Q: What is the target, and where does the binder sit on it?

A: It is a kinase from Deinococcus, possibly a single domain. The site lies near the end of the chain and comprises a strand, a helix and the adjoining loops.

Q: Here is the target sequence: MLIVFSGLPGTGKSTLARQLAQDGRAVYLRVDTVEAALMNAGHTGITVEGYAVEYAIAADNLKLGLNVVVDCVNPVAATRDAWAAVARQTSTPLVNVEVVCSDTGEHRRRVEARWEDPEQHTGKWSPPGWHGLQEYVRNYEPWQTPRRVLDTSAGTPQDHLTALLALLAAPQVL

And here is the starting minibinder, 81 residues long: SRRTLLEAILEAAASDDDDEPEFFRELVEGLAKALGVSAKEFRKELKRAARASDGDEVTFDFGGYRITVDKNNNLTIVERR

Predicted starting complex, target first:
């Protein structure tokens, strides 16, 4: 199974994706990890490289019969379609989970808290602050294909994990 | 033709309990188990919300969650108090 987490920074997406991968003993792939490693190795102007690396690694692991959990923004149809192509090429079931935070004030609070937390920065790589988030918002295309939506605006991390497992339990009727 | 989750739920809610499609039973049992709630009460509430729907979405609150299924085949779960 390929489970693709999508959504803006600061929605709680990575926390859920890591926990799901740990509990399910799945391969966990995070685009920010690849991009941080490239930046810390001295590369600049990184655009599509993190995604390209992860498409290839995901395909390898799915061909081995391993479950893969992917953690990325997926702001545009091109990346969303590329994950669907990975699933098709490996004959693997695909689940898209979009994580949102519909309370703008809470979303801002989380983004600012992450920016202020030194442990959330990885060498030359940094998460966006609130101003940097607005570029992600402007570039985030509407979804044109079905996905499972988890709104983390309220509740505890445990509530969100429970809701995630419910989203994953829903059968596909298409 | 393709069938959305919303269309399937609306159809199942219009049927008697003995005539429910298997996918609807699987949906109810799977969600209720994952949420840690009664499948019987969850089924009742989902059917009530589906019968009250205008056909564009089904939204209801159960077990501290708000659950929405829309016409674009999106399933949304959010914790509510």
């Amino acid at each position: 199974m390929l489970i693709v987490f999508s959504g803006l920074p600061g929605t709680g997406k990575s926390t859920l994706a890591r926990q799901l991968a740990q509990d399910g003993r799945a391969v966990y792939l995070r685009v920010d990890t690849v991009e941080a490693a490239l930046m810390n190795a001295g590369h600049t102007g990184i655009t599509v490289e993190g995604y390209a690396v992860e498409y290839a690694i995901a395909a390898d692991n799915l061909k081995l019969g391993l479950n893969v959990v992917v953690d990325c923004v997926n702001p545009v149809a091109a990346t969303r379609d590329a994950w669907a192509a990975v699933a098709r090429q490996t004959s693997t079931p695909l689940v898209n989970v979009e994580v949102v935070c519909s309370d703008t004030g809470e979303h801002r609070r989380r983004v600012e808290a992450r920016w202020e937390d030194p442990e959330q920065h990885t060498g030359k790589w940094s998460p966006p602050g609130w101003h940097g988030l607005q570029e992600y918002v402007r570039n985030y295309e509407p979804w044109q294909t079905p996905r499972r939506v988890l709104d983390t605006s309220a509740g505890t991390p445990q509530d969100h994990l429970t809701a995630l497992l419910a989203l994953l339990a829903a059968p596909q009727v298409l | 033709s393709r069938r959305t989750l919303l269309e399937a739920i609306l159809e199942a809610a219009a049927s008697d309990d003995d005539d429910e499609p298997e996918f609807f039973r699987e949906l109810v049992e799977g969600l209720a188990k994952a949420l840690g709630v009664s499948a019987k009460e969850f089924r009742k509430e989902l059917k009530r919300a589906a019968r009250a729907s205008d056909g564009d979405e089904v939204t209801f609150d159960f077990g501290g969650y708000r659950i929405t299924v829309d016409k674009n085949n999106n399933l949304t779960i959010v914790e509510r108090r």

What are the comparisons based on?

A: All structures and outcomes are computed predictions, with no measurements behind them. Each design adds a mutation to the current lead, meaning the best design so far.

Q: How would binding shift if the binder took on Ala34 to His?

A: It would probably weaken. Ala34, in the binder's second helix, rests against Leu165 and Ala166 of the target's helix. With histidine, no reliable binding arrangement emerges. Its polar ring may suit that nonpolar patch poorly, and alanine stays.

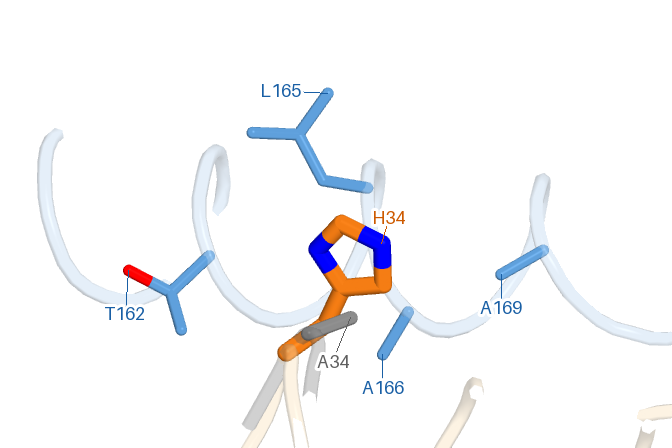
Ala34 to His, with the old side chain gray, the new one orange, and target Thr162, Leu165, Ala166 and Ala169 blue. The close-ups each come from a single predicted structure, whose polar contacts are dashed; the text goes by what most predictions agree on, which may be fewer bonds.

Q: After Ile77 to Lys, does the binder hold the target more or less avidly?

A: Less avidly, the prediction suggests. Ile77, in the binder's third strand, forms backbone hydrogen bonds with target Val149 and Asp151, while its side chain nestles against Ala163, Ala166 and Leu167. The lysine design cannot be placed with confidence, plausibly because burying a charge among those hydrophobic residues is costly.

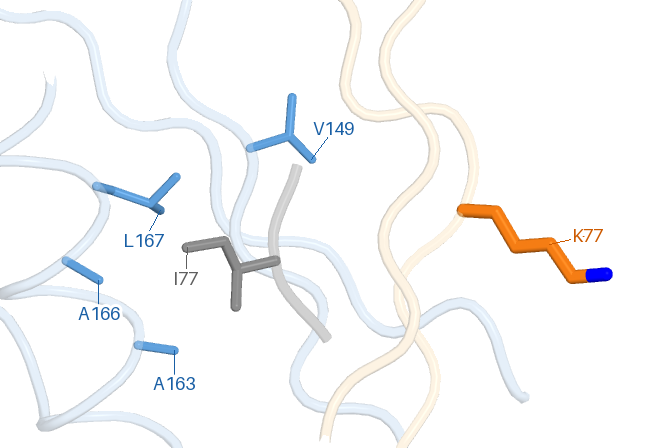
Ile77 to Lys, overlaid on the earlier pose, with target Val149, Ala163, Ala166 and Leu167.

Q: Is the Leu35 to Arg design going to bind worse?

A: Yes, it is predicted to bind worse. Leu35, in the binder's second helix, touches target Ala166, whereas arginine leaves the docking uncertain. An alanine methyl group offers nothing to balance a charge, which may explain the loss.

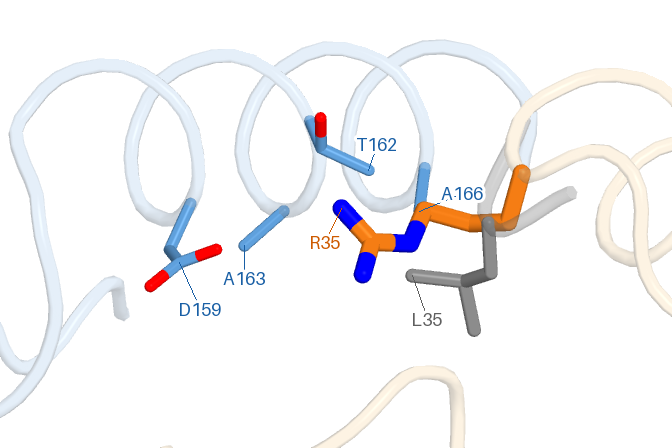
Leu35 to Arg, overlaid on the earlier pose, with target Asp159, Thr162, Ala163 and Ala166.

Q: So if I introduce Asn73 to Trp, does binding go down?

A: Yes, predicted binding drops. Asn73, at the start of the binder's third strand, lies against target Pro146 and Leu174. Tryptophan yields no dependable complex, perhaps because its double ring is too bulky between those loop residues.

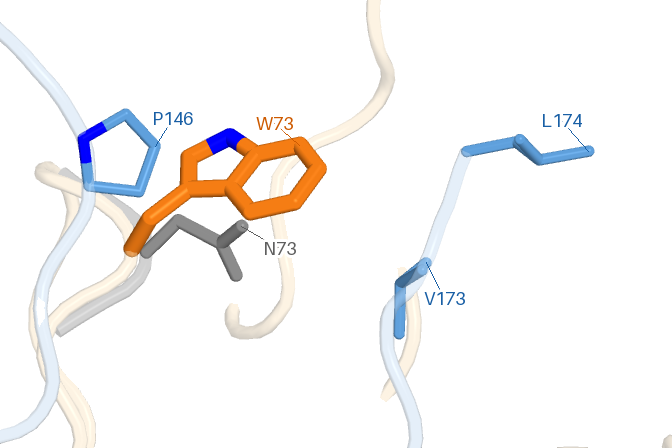
Asn73 to Trp, with target Pro146, Val173 and Leu174.

Q: Is the interaction likely to be reinforced by Tyr65 to Leu?

A: No, it is expected to be undermined. Tyr65, in the binder's second strand, covers target Thr162 and Ala163 and hydrogen-bonds to the backbone of Asp159. The leucine design has no trustworthy placement. It loses both the ring and the hydroxyl, so this comparison cannot say which matters.

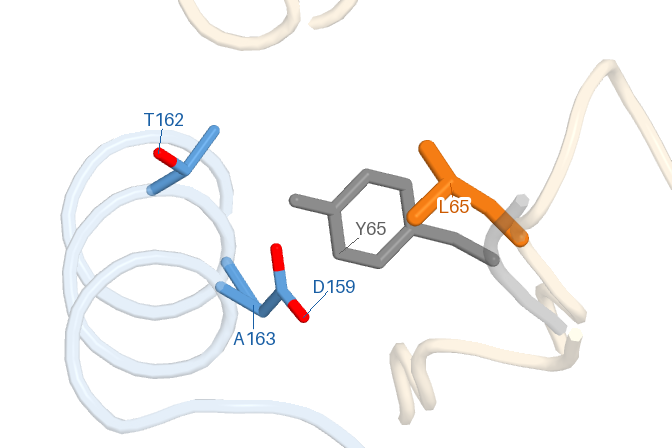
Tyr65 to Leu, with target Asp159, Thr162 and Ala163.

Q: Should I expect Leu35 to Gln to boost binding?

A: No, expect a decline. Leucine gives target Ala166 a nonpolar partner, and with glutamine the binder's position becomes doubtful. Glutamine is neutral, so polarity even without charge seems unwelcome here.

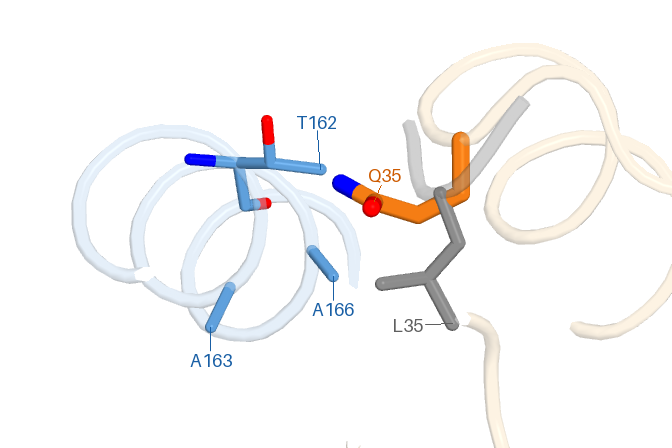
Leu35 to Gln, overlaid on the earlier pose, with target Thr162, Ala163 and Ala166.

Q: How would binding shift with Leu35 to His?

A: It would likely weaken, by the prediction. Leucine's contact with target Ala166 again gives way to an unresolved complex. Arginine, glutamine and histidine differ in shape but are all more polar than leucine, suggesting a need for hydrophobic packing. The starting design remains the current lead.

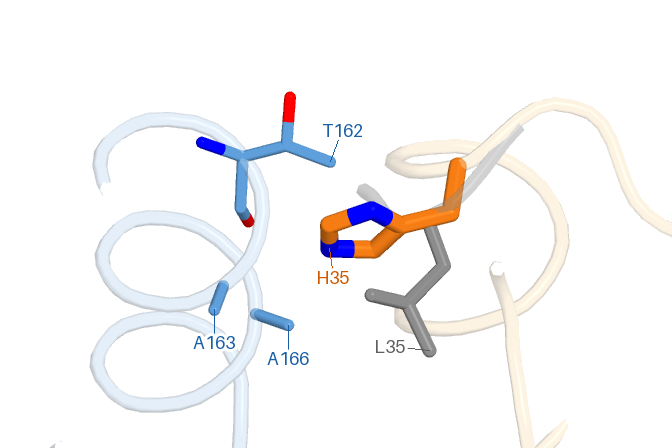
Leu35 to His, overlaid on the earlier pose, with target Thr162, Ala163 and Ala166.

Q: After Leu5 to Tyr, does the binder bind more or less avidly?

A: Far more avidly, as modelled. Leu5, in the binder's first helix, reaches only target Val173. Tyrosine keeps that contact, extends over Ala170 and Pro171, and hydrogen-bonds to the Pro171 backbone. A broad ring tipped with a hydroxyl seems well matched to this loop's nonpolar side chains and available carbonyl.

Elsewhere, binder Phe23 gains contact with target Gln172 and binder Glu26 with target Pro171, while binder Ala34 loses target Leu165. This design becomes the current lead.

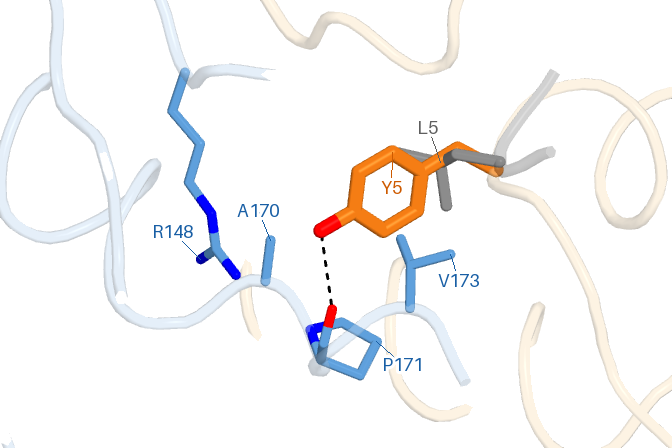
Leu5 to Tyr, with target Arg148, Ala170, Pro171 and Val173.

Q: Is the Thr4 to Glu design going to bind worse?

A: Yes, far worse in the prediction. Thr4 sits in a binder loop without lasting contact with the target, yet glutamate leaves no convincing bound arrangement. The contacts do not explain this, and threonine stays.

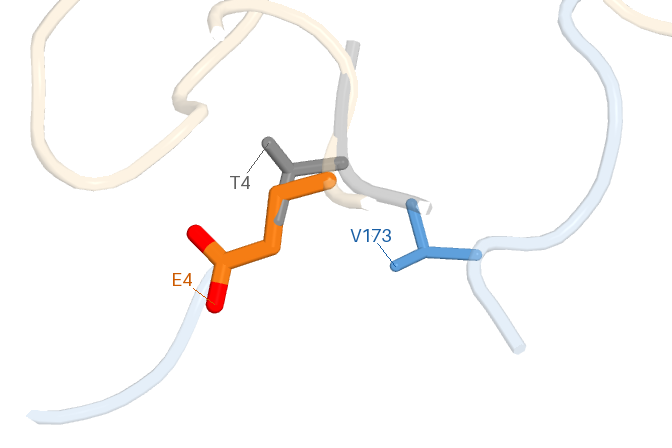
Thr4 to Glu, overlaid on the earlier pose, with target Val173.

Q: If I introduce Tyr5 to Arg, does binding go down?

A: Yes, computed binding drops. Arginine retains the hydrogen bond to the target's Pro171 backbone and the contact with Val173, but loses the ring's packing against Ala170 and Pro171. It also brings a positive charge near target Arg148. Lost packing and repulsion may both contribute.

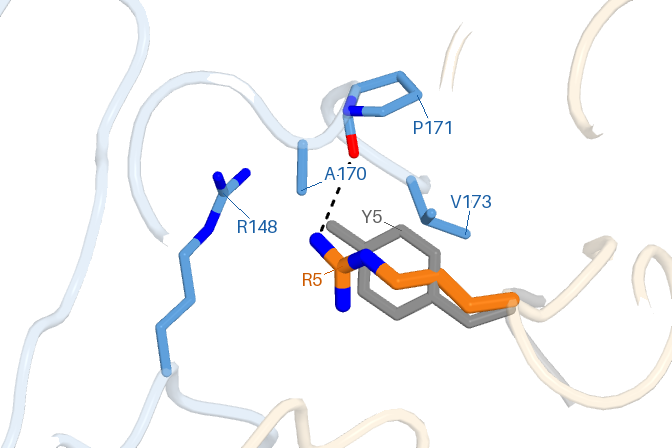
Tyr5 to Arg, with target Arg148, Ala170, Pro171 and Val173.

Q: Is the interaction likely to be reinforced by Val78 to Lys?

A: Yes, it is predicted to be reinforced. In the binder's third strand, valine and lysine both lie against target Asp151, so no new partner appears. A positive side chain beside that acidic residue plausibly adds attraction, although no salt bridge is evident. Lys78 joins Tyr5 in the current lead.

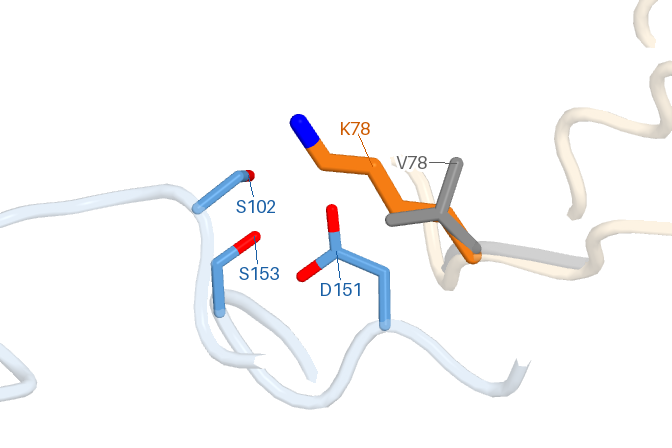
Val78 to Lys, with target Ser102, Asp151 and Ser153.

Q: Should I expect Tyr5 to Ser to boost binding?

A: No, expect a steep decline. Serine only grazes target Val173, giving up the packing against Ala170 and Pro171 and the backbone hydrogen bond. A hydroxyl apparently achieves little without the ring that carries it outward and covers the loop.

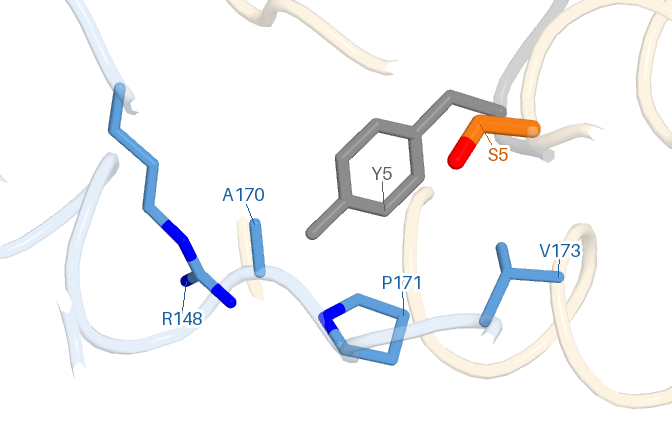
Tyr5 to Ser, with target Arg148, Ala170, Pro171 and Val173.

Q: How would binding shift if the binder took on Leu75 to Tyr?

A: It is predicted to weaken sharply. Leu75, in the binder's third strand, pairs its backbone with target Val149 and sets its side chain against Leu167. With tyrosine, the complex cannot be reliably modelled. The larger, more polar side chain may crowd this spot and disturb the strand pairing.

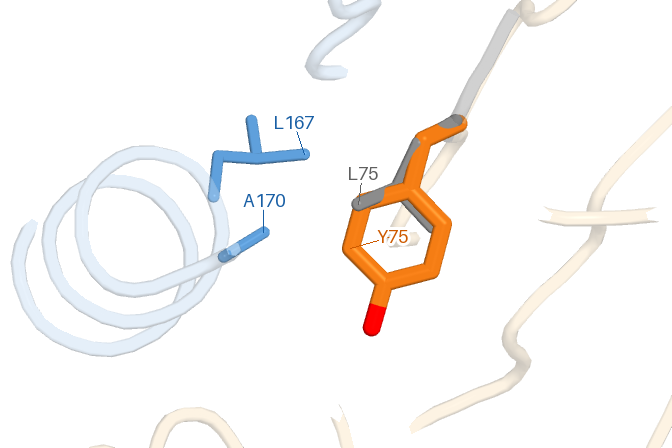
Leu75 to Tyr, with target Leu167 and Ala170.

Q: After Asn72 to Leu, is binding more or less avid?

A: Apparently neither; predicted binding looks about the same. Either residue in this binder loop merely brushes target Pro146, so extra hydrophobic surface probably has little to cover. The current lead keeps asparagine.

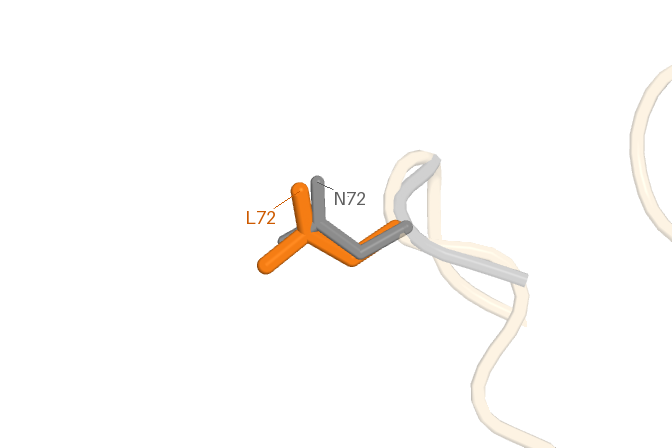
Asn72 to Leu, with no target residue near enough to be drawn.

Q: Is the Glu79 to Pro design going to bind worse?

A: No, it is expected to bind better. Glu79, at the end of the binder's third strand, touches target Ala154, Gly155 and Asp159, placing its negative charge near that of Asp159. Proline keeps only the Asp159 contact, and binder Tyr65 picks up contact with target Thr162. Relief from repulsion probably outweighs the lost packing, though proline's rigidity could also help. Pro79 is carried forward.

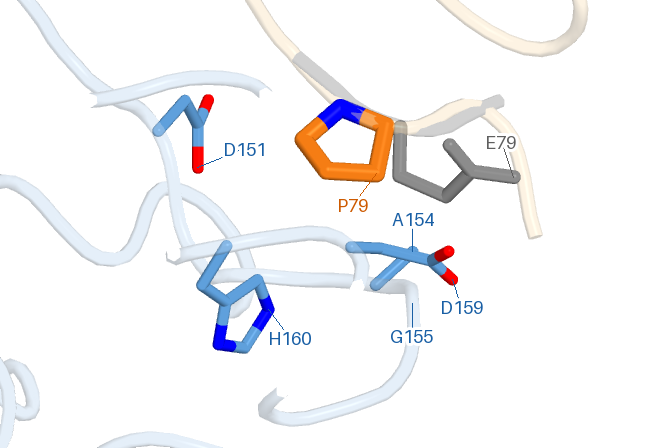
Glu79 to Pro, with target Asp151, Ala154, Gly155, Asp159 and His160.

Q: So if I introduce Tyr65 to Phe, does binding go down?

A: No, modelled binding holds about steady. Both rings lie against target Asp159, Thr162 and Ala163, and in the current lead tyrosine shows no hydrogen bond there. Given leucine's earlier result, the ring seems to matter more than the hydroxyl. Tyrosine is retained.

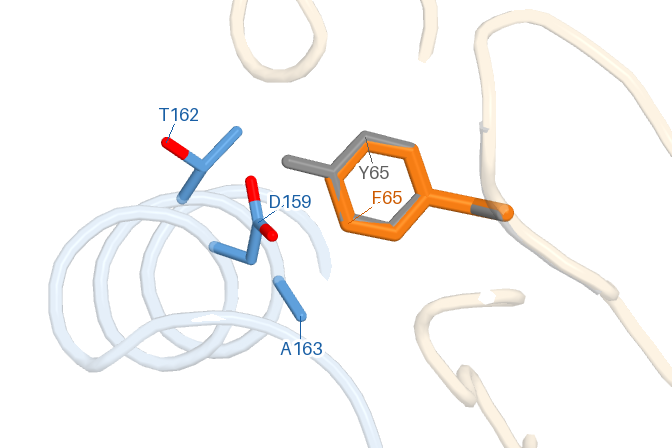
Tyr65 to Phe, with target Asp159, Thr162 and Ala163.

Q: Is the interaction likely to be reinforced by Ala34 to Glu?

A: No, the prediction leaves it much as it is. Glutamate keeps alanine's contact with target Ala166 and adds Leu165 without clear benefit, so alanine stays. Size or polarity alone therefore seems unlikely to explain histidine's earlier loss. Ring shape might, although that mutation sits in a different background.

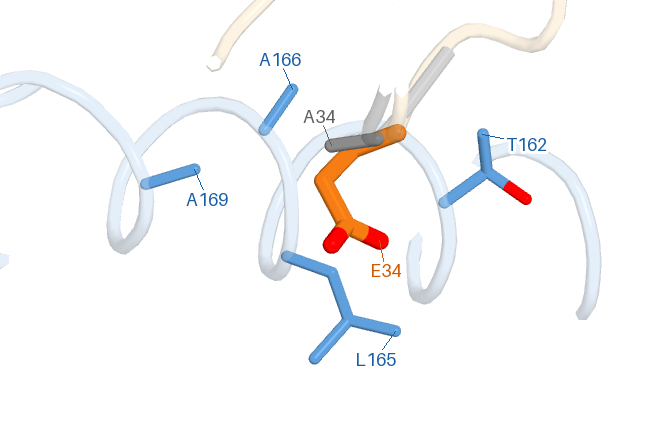
Ala34 to Glu, with target Thr162, Leu165, Ala166 and Ala169.

Q: Which design ranks highest overall?

A: The one combining Leu5 to Tyr, Val78 to Lys and Glu79 to Pro. It is predicted to bind far better than the start, with a confidently modelled interface. Its sequence is: SRRTYLEAILEAAASDDDDEPEFFRELVEGLAKALGVSAKEFRKELKRAARASDGDEVTFDFGGYRITVDKNNNLTIKPRR

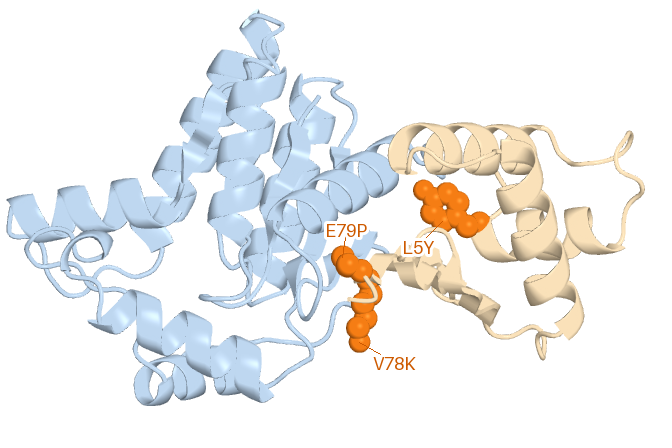
The whole complex, with the target pale blue, the binder pale orange, and the side chains that differ from the start as orange spheres.

Q: What does this target want from a binder?

A: The predictions favor a binder strand that pairs with target Val149 and Asp151, with binder Leu75 and Ile77 presenting aliphatic side chains to the target's helix. Alongside, they favor leucine at binder position 35 and an aromatic ring at 65. At position 5 they favor tyrosine, which both covers the target loop around Pro171 and hydrogen-bonds to its backbone.

Near the target's acidic Asp151 and Asp159, they prefer a positive lysine at binder position 78 and an uncharged proline at 79. They disfavor polar replacements at 35, lysine at 77, bulky rings at 73 and 75, serine or arginine at 5, histidine at 34, and glutamate at 4 or 79.